Client: The target is an acyl-CoA dehydrogenase from Actinomycetes, possibly a single domain: MVSMPRSARLAAWASAWLNGSGSLDDVLTRVCGDDEPHDVVDVPGTDGTVSLVAALPALRDAGVSSFRVVLPAPGDPTGLGGPADLNADAVDAGETVLAVGAGDTAYALVPDIQAFGPPGDQGHFVTWRCREAIRPPAGPSLSEAEQELSSNLREAGSALAKLDVAAWRPEVATLLEEVRSSRVAEPLPRGFPARAQLVAARSIRLMAVADFALTDDGGAVSASAAESRRALLTPLERAARHALVAACNALEE

The starting design is a 67-residue minibinder: MRRRFTAEEFAEIRAILRRLMRRLLEELREADGRGSSPETEDRLEDKLIGLIRARIEFEIAEERARR

Here is the predicted structure of the unmutated complex.
């Protein structure tokens, strides 16, 4: 089961806490998951290292009224506002949370994730580094991001469907139904729109497909085949990241 | 995937996935043309996601088995 990025979980559960539909205990449980309890540093109004339970109220006291996720990638800084060194660090991390308020109030929480233990059974330490940020422009709506995802999904399907036809036997179709099935149960807090839950679940599934294909490319079997898969799946993966962002940010709308 | 398939089985499964995907894309095009409910389109898109995943998984498994 592929899970949401940590920043997506933090943005979603912190937003639910801010609007009264979730608790700080929900934030600890749902954001940390199987990780060691997360640390937060440099939060305004605090000294040293604090927990998420202390960090979120301190950010609210500093004027934060909304939490957003950004899932940037090399060549895709969508959702970041600056400054440039913060943007670069967020791209390197592949994720960040933005905590924004009235006017120019904006902070970023960039995660520093460190694995420990043996391969295949690793735990993680996570430190969120709070930094002043520049408020980014509004991103696409949930509806706009969903349309883009649907368009890219259909284009990827069409591209995959253009190869040669061979003999077909119905009895193999049952086996394929077992392999294709993957479910993500309600990825967002209660209180999020039902449409956001569906879009998030769909996006997580597609990001998992892309991660599998782009990371586990069959070793050195064929650079040309791996490159072709990358070209086909990159627009779909990008659309899925943007749709997950829009879903996680849906309470702001 | 845990199951090992022969080269002939991989080719057959790949062909089946292509046919299923083409049929599903045609169903989506027809559903769009009829203005079908969002629930209908959601179900068809969820199936398409599953077929894309299966196609990629089998493609990679086939490449590994040929080594």
């Amino acid at each position: 089961m592929v899970s949401m990025p940590r920043s997506a979980r933090l943005a979603a559960w912190a937003s639910a806490w801010l609007n009264g539909s979730g608790s700080l205990d929900d934030v600890l449980t749902r954001v940390c998951g199987d990780d060691e309890p997360h640390d937060v540093v440099d939060v305004p109004g605090t000294d040293g290292t604090v927990s998420l339970v202390a960090a979120l109220p301190a950010l609210r006291d500093a004027g934060v009224s909304s939490f957003r996720v950004v899932l940037p990638a090399p060549g895709d800084p969508t959702g970041l506002g600056g400054p440039a060194d913060l943007n670069a660090d967020a791209v390197d991390a592949g994720e960040t949370v933005l905590a924004v308020g009235a006017g120019d109030t904006a902070y970023a929480l960039v995660p520093d994730i460190q694995a420990f233990g043996p391969p295949g059974d690793q735990g993680h330490f996570v430190t969120w580094r709070c930094r002043e940020a520049i408020r980014p422009p509004a991103g696409p709506s949930l509806s706009e991001a969903e349309q883009e995802l649907s368009s890219n999904l259909r284009e990827a399907g069409s591209a995959l469907a253009k190869l040669d036809v061979a003999a077909w036997r119905p009895e193999v179709a049952t086996l394929l139904e077992e392999v294709r099935s993957s479910r993500v149960a309600e990825p967002l807090p209660r209180g999020f729109p039902a449409r956001a839950q569906l879009v998030a679940a769909r996006s997580i599934r597609l990001m998992a497909v892309a991660d599998f294909a782009l990371t586990d490319d069959g070793g050195a079997v064929s650079a040309s085949a791996a490159e072709s898969r990358r070209a086909l799946l990159t627009p779909l993966e990008r659309a899925a990241r943007h749709a997950l962002v829009a879903a996680c940010n849906a309470l702001e709308e | 995937m845990r199951r090992r398939f022969t080269a002939e089985e991989f080719a057959e499964i790949r062909a089946i996935l292509r046919r299923l995907m083409r049929r599903l894309l045609e169903e989506l095009r027809e559903a769009d043309g009829r203005g079908s409910s969002p629930e209908t389109e959601d179900r068809l898109e969820d199936k398409l996601i599953g077929l894309i995943r299966a196609r990629i998984e089998f493609e990679i498994a086939e490449e590994r088995a040929r080594r």

What is the site like?

Consultant: It is mostly helical, with hydrophobic residues such as Leu153, Leu160 and Val209 among many arginines. The binder lies against it with two helices. Residues I number above 140 belong to the target, and the others to the binder. All structures here are modelled, and their binding outcomes are computed rather than measured.

Client: How does Leu20Ile + Leu25Lys + Leu48His fare?

Consultant: It is a poorer predicted binder, so the starting design stays. Originally, Leu20 grazes Leu176, Leu25 rests against Arg154, Gly157 and Ser158, and Leu48 covers Leu153. The candidate has no reliable pose. Polar side chains may suit those last two spots badly, but the replacements cannot be judged separately.

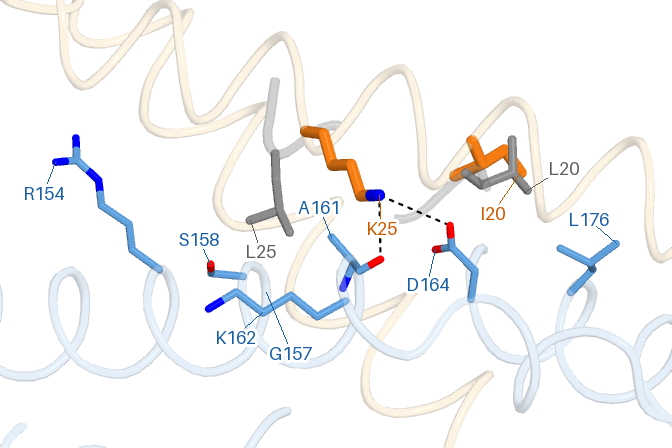
Leu25Lys and Leu20Ile near target Arg154, Ser158 and Leu176, with old side chains gray, new ones orange and target residues blue. Only one of the repeated predictions is pictured each time, with dashes for its possible hydrogen bonds; the text follows the consensus of the predictions, so the two can differ.

Client: What about Met1Leu + Ile16Ala + Glu59Asp?

Consultant: That is a better predicted binder and becomes the best design so far. In the first helix, Ala16 keeps Trp168 and Val172 but releases Leu176, while Leu20 now packs against Trp168 and Leu176. Neither Leu1 nor Asp59 makes a steady contact, and Glu59's salt bridge to Arg229 goes. Perhaps alanine makes room for Leu20, though no single replacement can be credited.

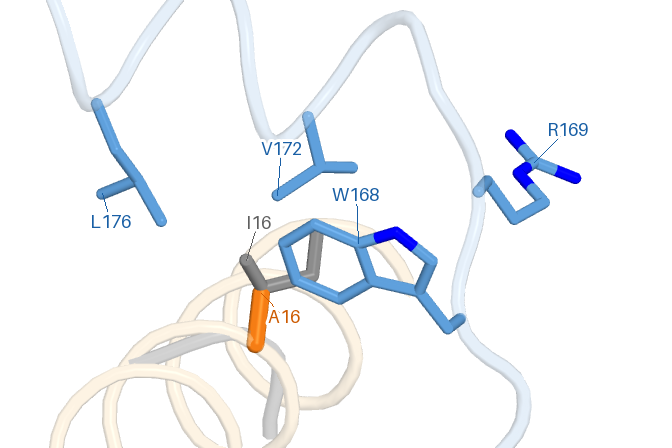
Ile16Ala beside target Trp168, Val172 and Leu176.

Client: And Ile52Val + Arg53Ile?

Consultant: Predicted binding is about the same, so neither is kept. In the second helix, position 52 trades Gly157 for Leu153 while keeping Leu160, and position 53 adds Arg205 to Val209. Packing lost elsewhere may offset the gains.

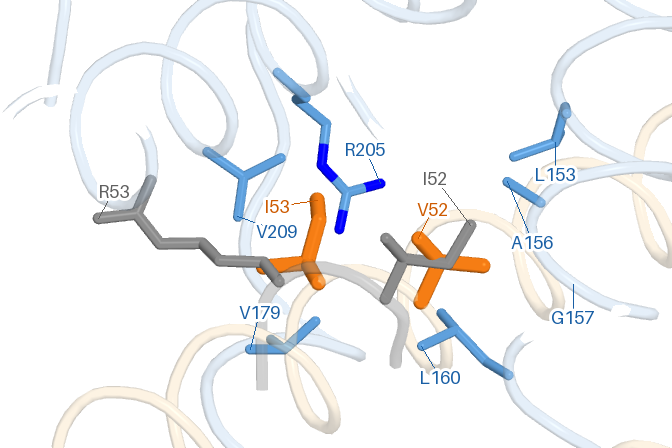
Ile52Val and Arg53Ile near target Leu153, Leu160, Arg205 and Val209.

Client: What does Arg3Lys + Asp46Pro + Arg64Ala do?

Consultant: It gives a poorer predicted binder that cannot be placed confidently. Arg3 only brushes Leu175, but Asp46 pairs with Arg202 and Arg205, and Arg64 with Asp216. Removing those paired charges could hurt, as could proline distorting the second helix.

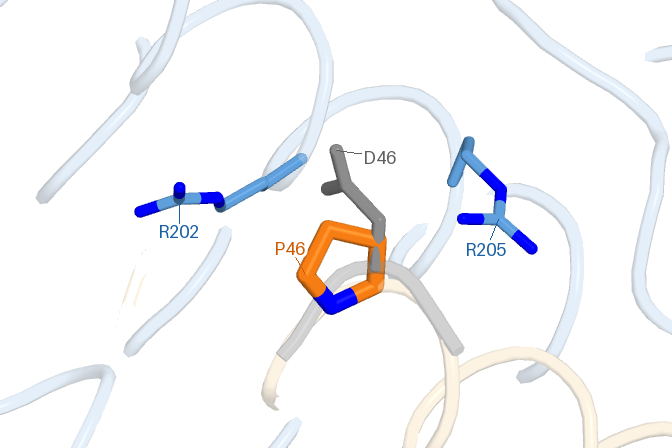
Asp46Pro beside target Arg202 and Arg205.

Client: And Arg22Ala alone?

Consultant: It is a comparable predicted binder and is not adopted. Arg22 merely skims the target loop at Ala161, Leu163 and Asp164, and alanine still skims Ala161, so there seems little to lose.

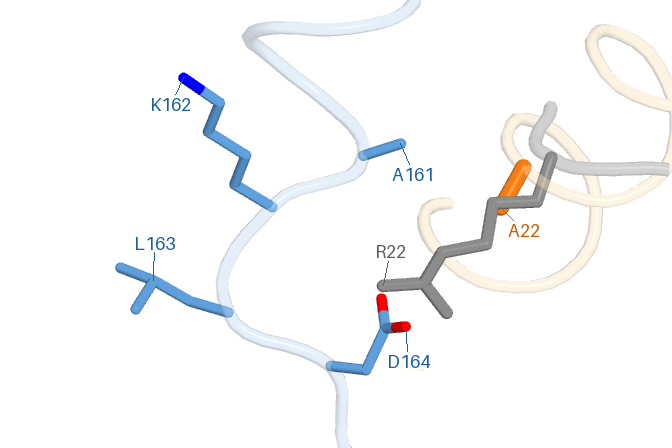
Arg22Ala beside target residues Ala161 to Asp164.

Client: How about Leu48Glu + Arg55Thr?

Consultant: This is a far poorer predicted binder, with no dependable pose. Leu48 covers Leu153, while Arg55 lies against Leu160 and hydrogen-bonds to its backbone. Glutamate would put charge against a hydrocarbon surface, and threonine may be too short to cover Leu160 well.

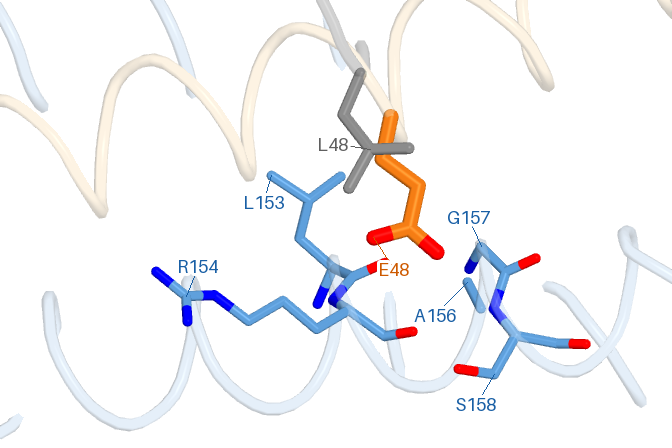
Leu48Glu laid onto the earlier design's pose, near target Leu153 and Arg154.

Client: What happens with Asp46Gly + Ala54Val + Arg64Tyr?

Consultant: The candidate is a poorer predicted binder. Val54 gains packing with Leu176 and Val179, and Tyr64 with Val221, but the salt bridges of Asp46 and Arg64 vanish. Gly46 offers only a backbone hydrogen bond to Arg205, and may also loosen the helix.

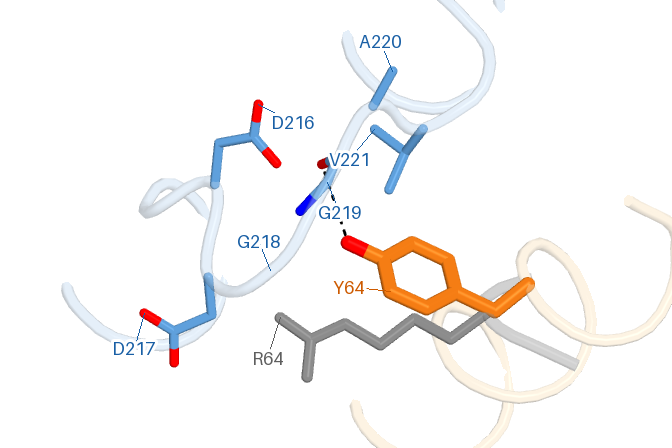
Arg64Tyr near target Asp216 and Val221.

Client: And Asp46His + Ile60His?

Consultant: That makes a far poorer predicted binder, whose placement is uncertain. It removes both the acid facing Arg202 and Arg205 and the isoleucine nestled against Phe212 and Arg229. Histidine probably fills neither role well.

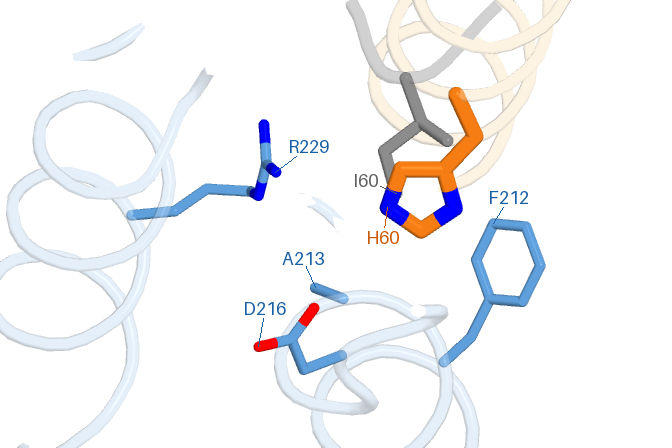
Ile60His near target Phe212, Ala213 and Arg229.

Client: What about Glu12Ala + Arg55Tyr?

Consultant: The pair yields a better predicted binder, and both carry forward. Ala12 gives up a salt bridge to Arg169. Tyr55 stays against Leu160 without arginine's hydrogen bond, while Arg18 and Arg22 gain bonds to the backbones of Leu160 and Ala161. An aromatic ring may cover leucine well, but this pair does not isolate that effect.

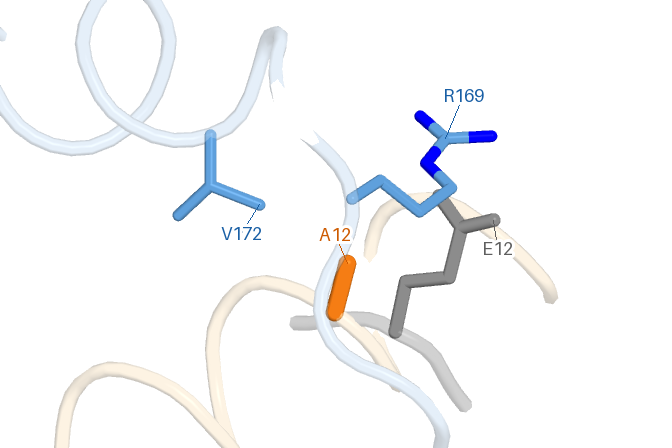
Glu12Ala beside target Arg169 and Val172.

Client: How does Arg53Ile + Glu57Ile do?

Consultant: It is a better predicted binder, now the best design so far. Ile53 keeps Val209 and adds Val179 and Arg205, while Ile57 leaves Phe212 and only grazes Val179 and Val209. Less charge plausibly suits this valine patch. Since Arg53Ile brings no gain alongside Ile52Val, context or the replacement at 57 may matter.

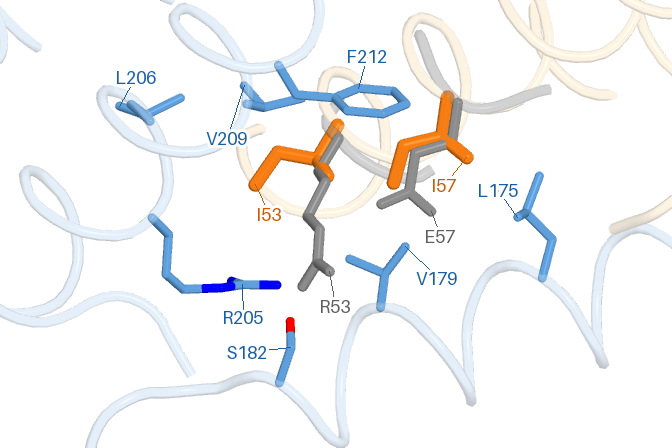
Arg53Ile and Glu57Ile near target Val179, Arg205, Val209 and Phe212.

Client: And Glu63Val?

Consultant: Predicted binding is essentially unchanged, and Glu63 stays. Valine loses the salt bridge to Arg229, suggesting that this pairing near the helix end is dispensable.

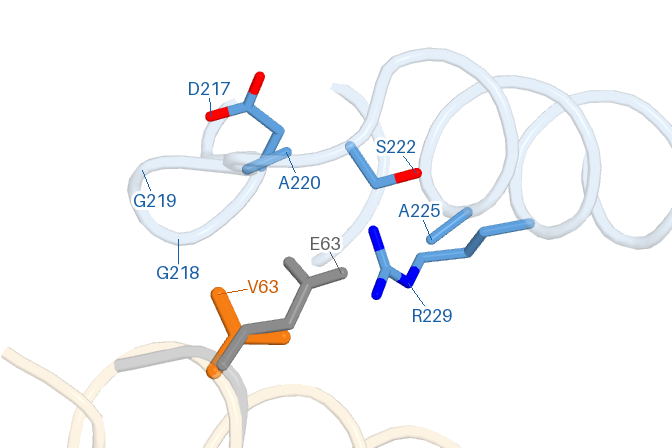
Glu63Val near target Ala220, Ala225 and Arg229.

Client: What does Leu28Glu do?

Consultant: It makes a poorer predicted binder. Like leucine, this first-helix glutamate lies against Arg154. It adds a salt bridge there, but Asp32 loses its own, so the two acids apparently compete for one arginine.

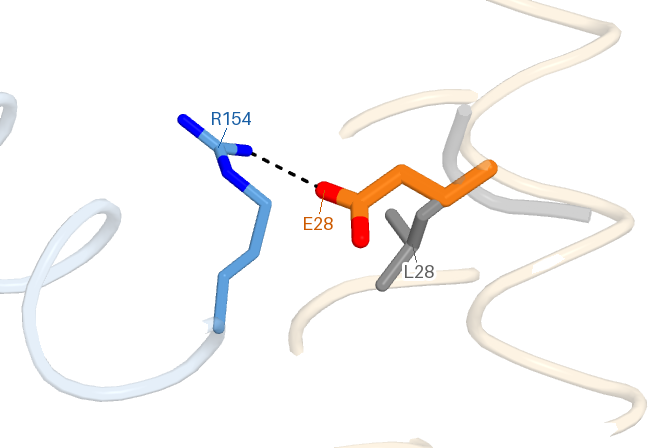
Leu28Glu beside target Arg154.

Client: And Leu48Asn?

Consultant: On its own, it produces a far poorer predicted binder. Packing against Leu153 and Arg154 gives way to a hydrogen bond with the Leu153 backbone. Together with the histidine and glutamate candidates, this suggests that position 48 needs hydrophobic bulk, which a hydrogen bond cannot replace.

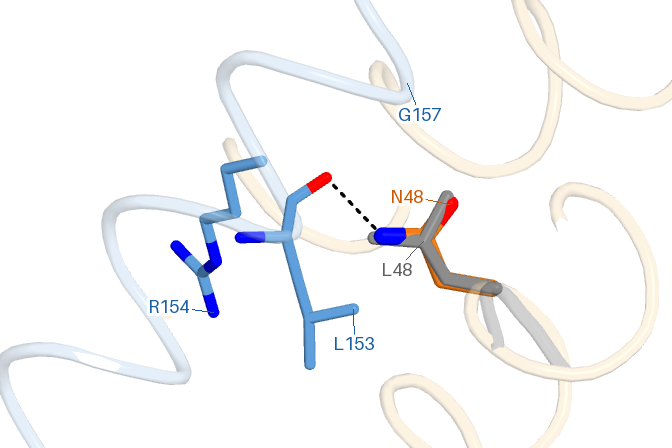
Leu48Asn beside target Leu153, Arg154 and Gly157.

Client: How about Arg22Lys + Ile56Gln?

Consultant: The result is a far poorer predicted binder. Lys22 loses Leu163. Gln56 loses Arg229 but remains against Val209 and Leu233, placing a polar amide in hydrophobic surroundings. That seems the likelier cost, as position 22 tolerates alanine in an earlier design.

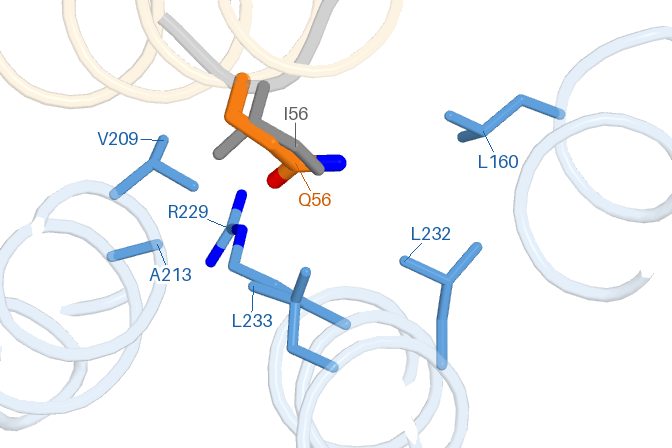
Ile56Gln among target Val209, Arg229 and Leu233.

Client: And Tyr55Val?

Consultant: Valine makes a poorer predicted binder. It still meets Leu160, but Arg18 and Arg22 lose their packing with Lys162 and Leu163. A large side chain may help seat this loop, which also fits the threonine candidate.

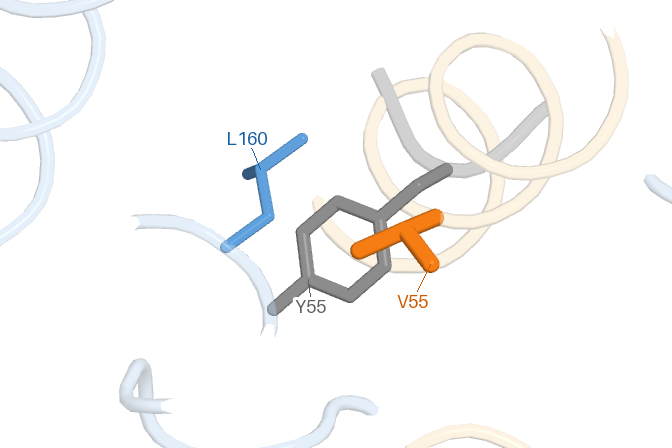
Tyr55Val beside target Leu160.

Client: What about Leu1Ile + Ala15Leu + Glu63Asn?

Consultant: Together they give a far poorer predicted binder. Position 1 leaves Leu175, position 15 leaves Asp164, and position 63 loses its bridge to Arg229. Glu63Val sheds that bridge harmlessly, so the contacts do not readily explain so large a drop.

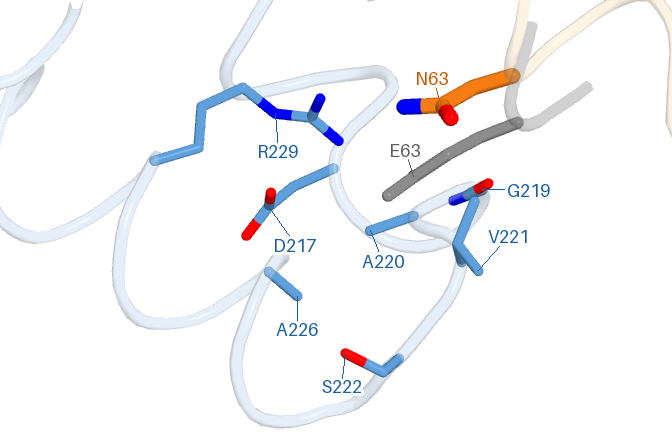
Glu63Asn near target Gly219, Ala220, Val221 and Arg229.

Client: How does Gly50Asp fare?

Consultant: It is a better predicted binder and is kept. Glycine scarcely reaches Leu176 and Val179, whereas aspartate rests against Val179 and pairs with both Arg183 and Arg205. Arg3 also gains a bridge to Glu171. An acid between two arginines probably explains the gain, and replacing glycine may steady the second helix.

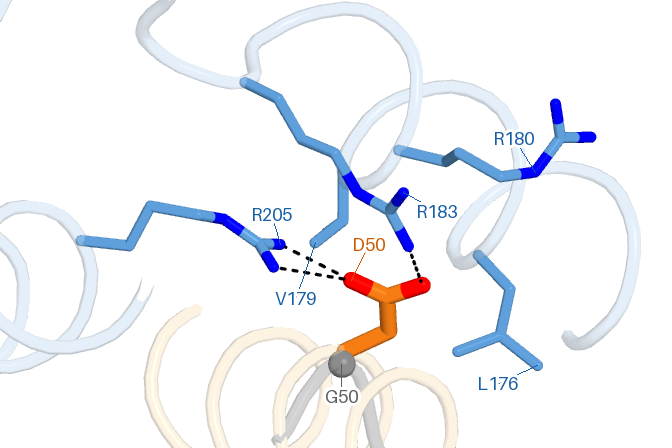
Gly50Asp near target Val179, Arg183 and Arg205.

Client: And Ile13Leu + Met21Ile?

Consultant: That candidate is a poorer predicted binder. Leu13 preserves the contacts with Arg169 and Glu171, while Ile21 keeps Gly157 and Leu160 but loses Ala161. Leu17, Arg22 and Ile52 lose packing too. Flexible methionine may fit better than branched isoleucine, though either replacement could be responsible.

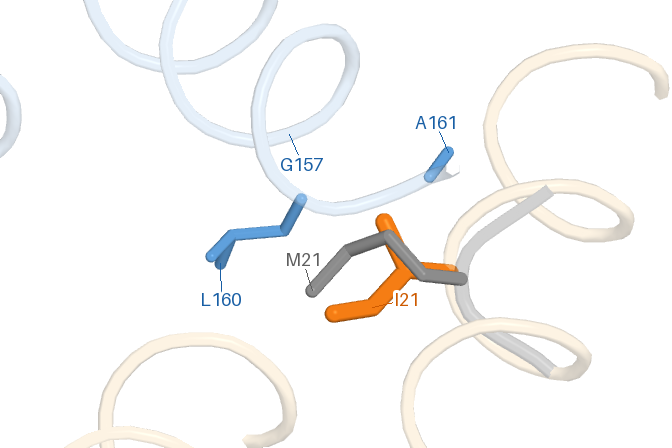
Met21Ile beside target Gly157, Leu160 and Ala161.

Client: Which design is best overall?

Consultant: The one carrying Met1Leu + Glu12Ala + Ile16Ala + Gly50Asp + Arg53Ile + Arg55Tyr + Glu57Ile + Glu59Asp. It is a far better predicted binder than the start, with a confidently modelled interface. Its sequence is: LRRRFTAEEFAAIRAALRRLMRRLLEELREADGRGSSPETEDRLEDKLIDLIIAYIIFDIAEERARR

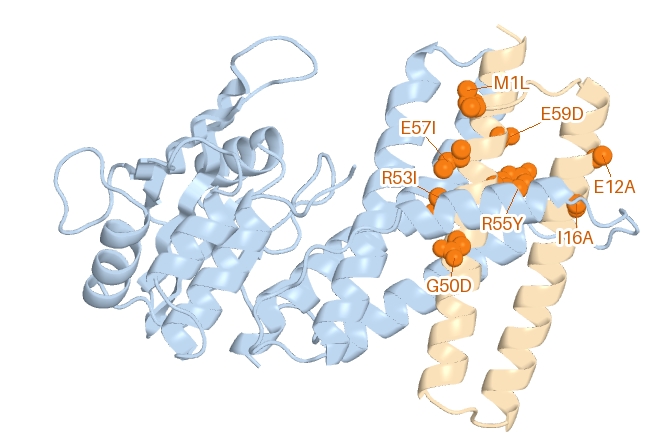
The final complex, with the target pale blue, the binder pale orange and side chains that differ from the start as orange spheres.

Client: So what does this target want?

Consultant: The predictions favor a hydrophobic face on the second helix: Leu48 and Ile49 against Leu153, Ile53 and Ile56 around Val209, and Ile60 against Phe212. Leu160 is covered by Met21 and a large side chain at 55, such as tyrosine. Acids at 32, 42, 45, 46 and 50 meet the surrounding arginines. Single replacements support Leu48, Asp50 and Tyr55 most directly; the rest is inferred from contacts or combined replacements.

The predictions argue against polar residues at 48 and probably 56 and 60, a small residue at 55, losing the acid at 46, and a competing acid at 28. Added charge looks most useful where it finds an available partner without sacrificing hydrophobic packing.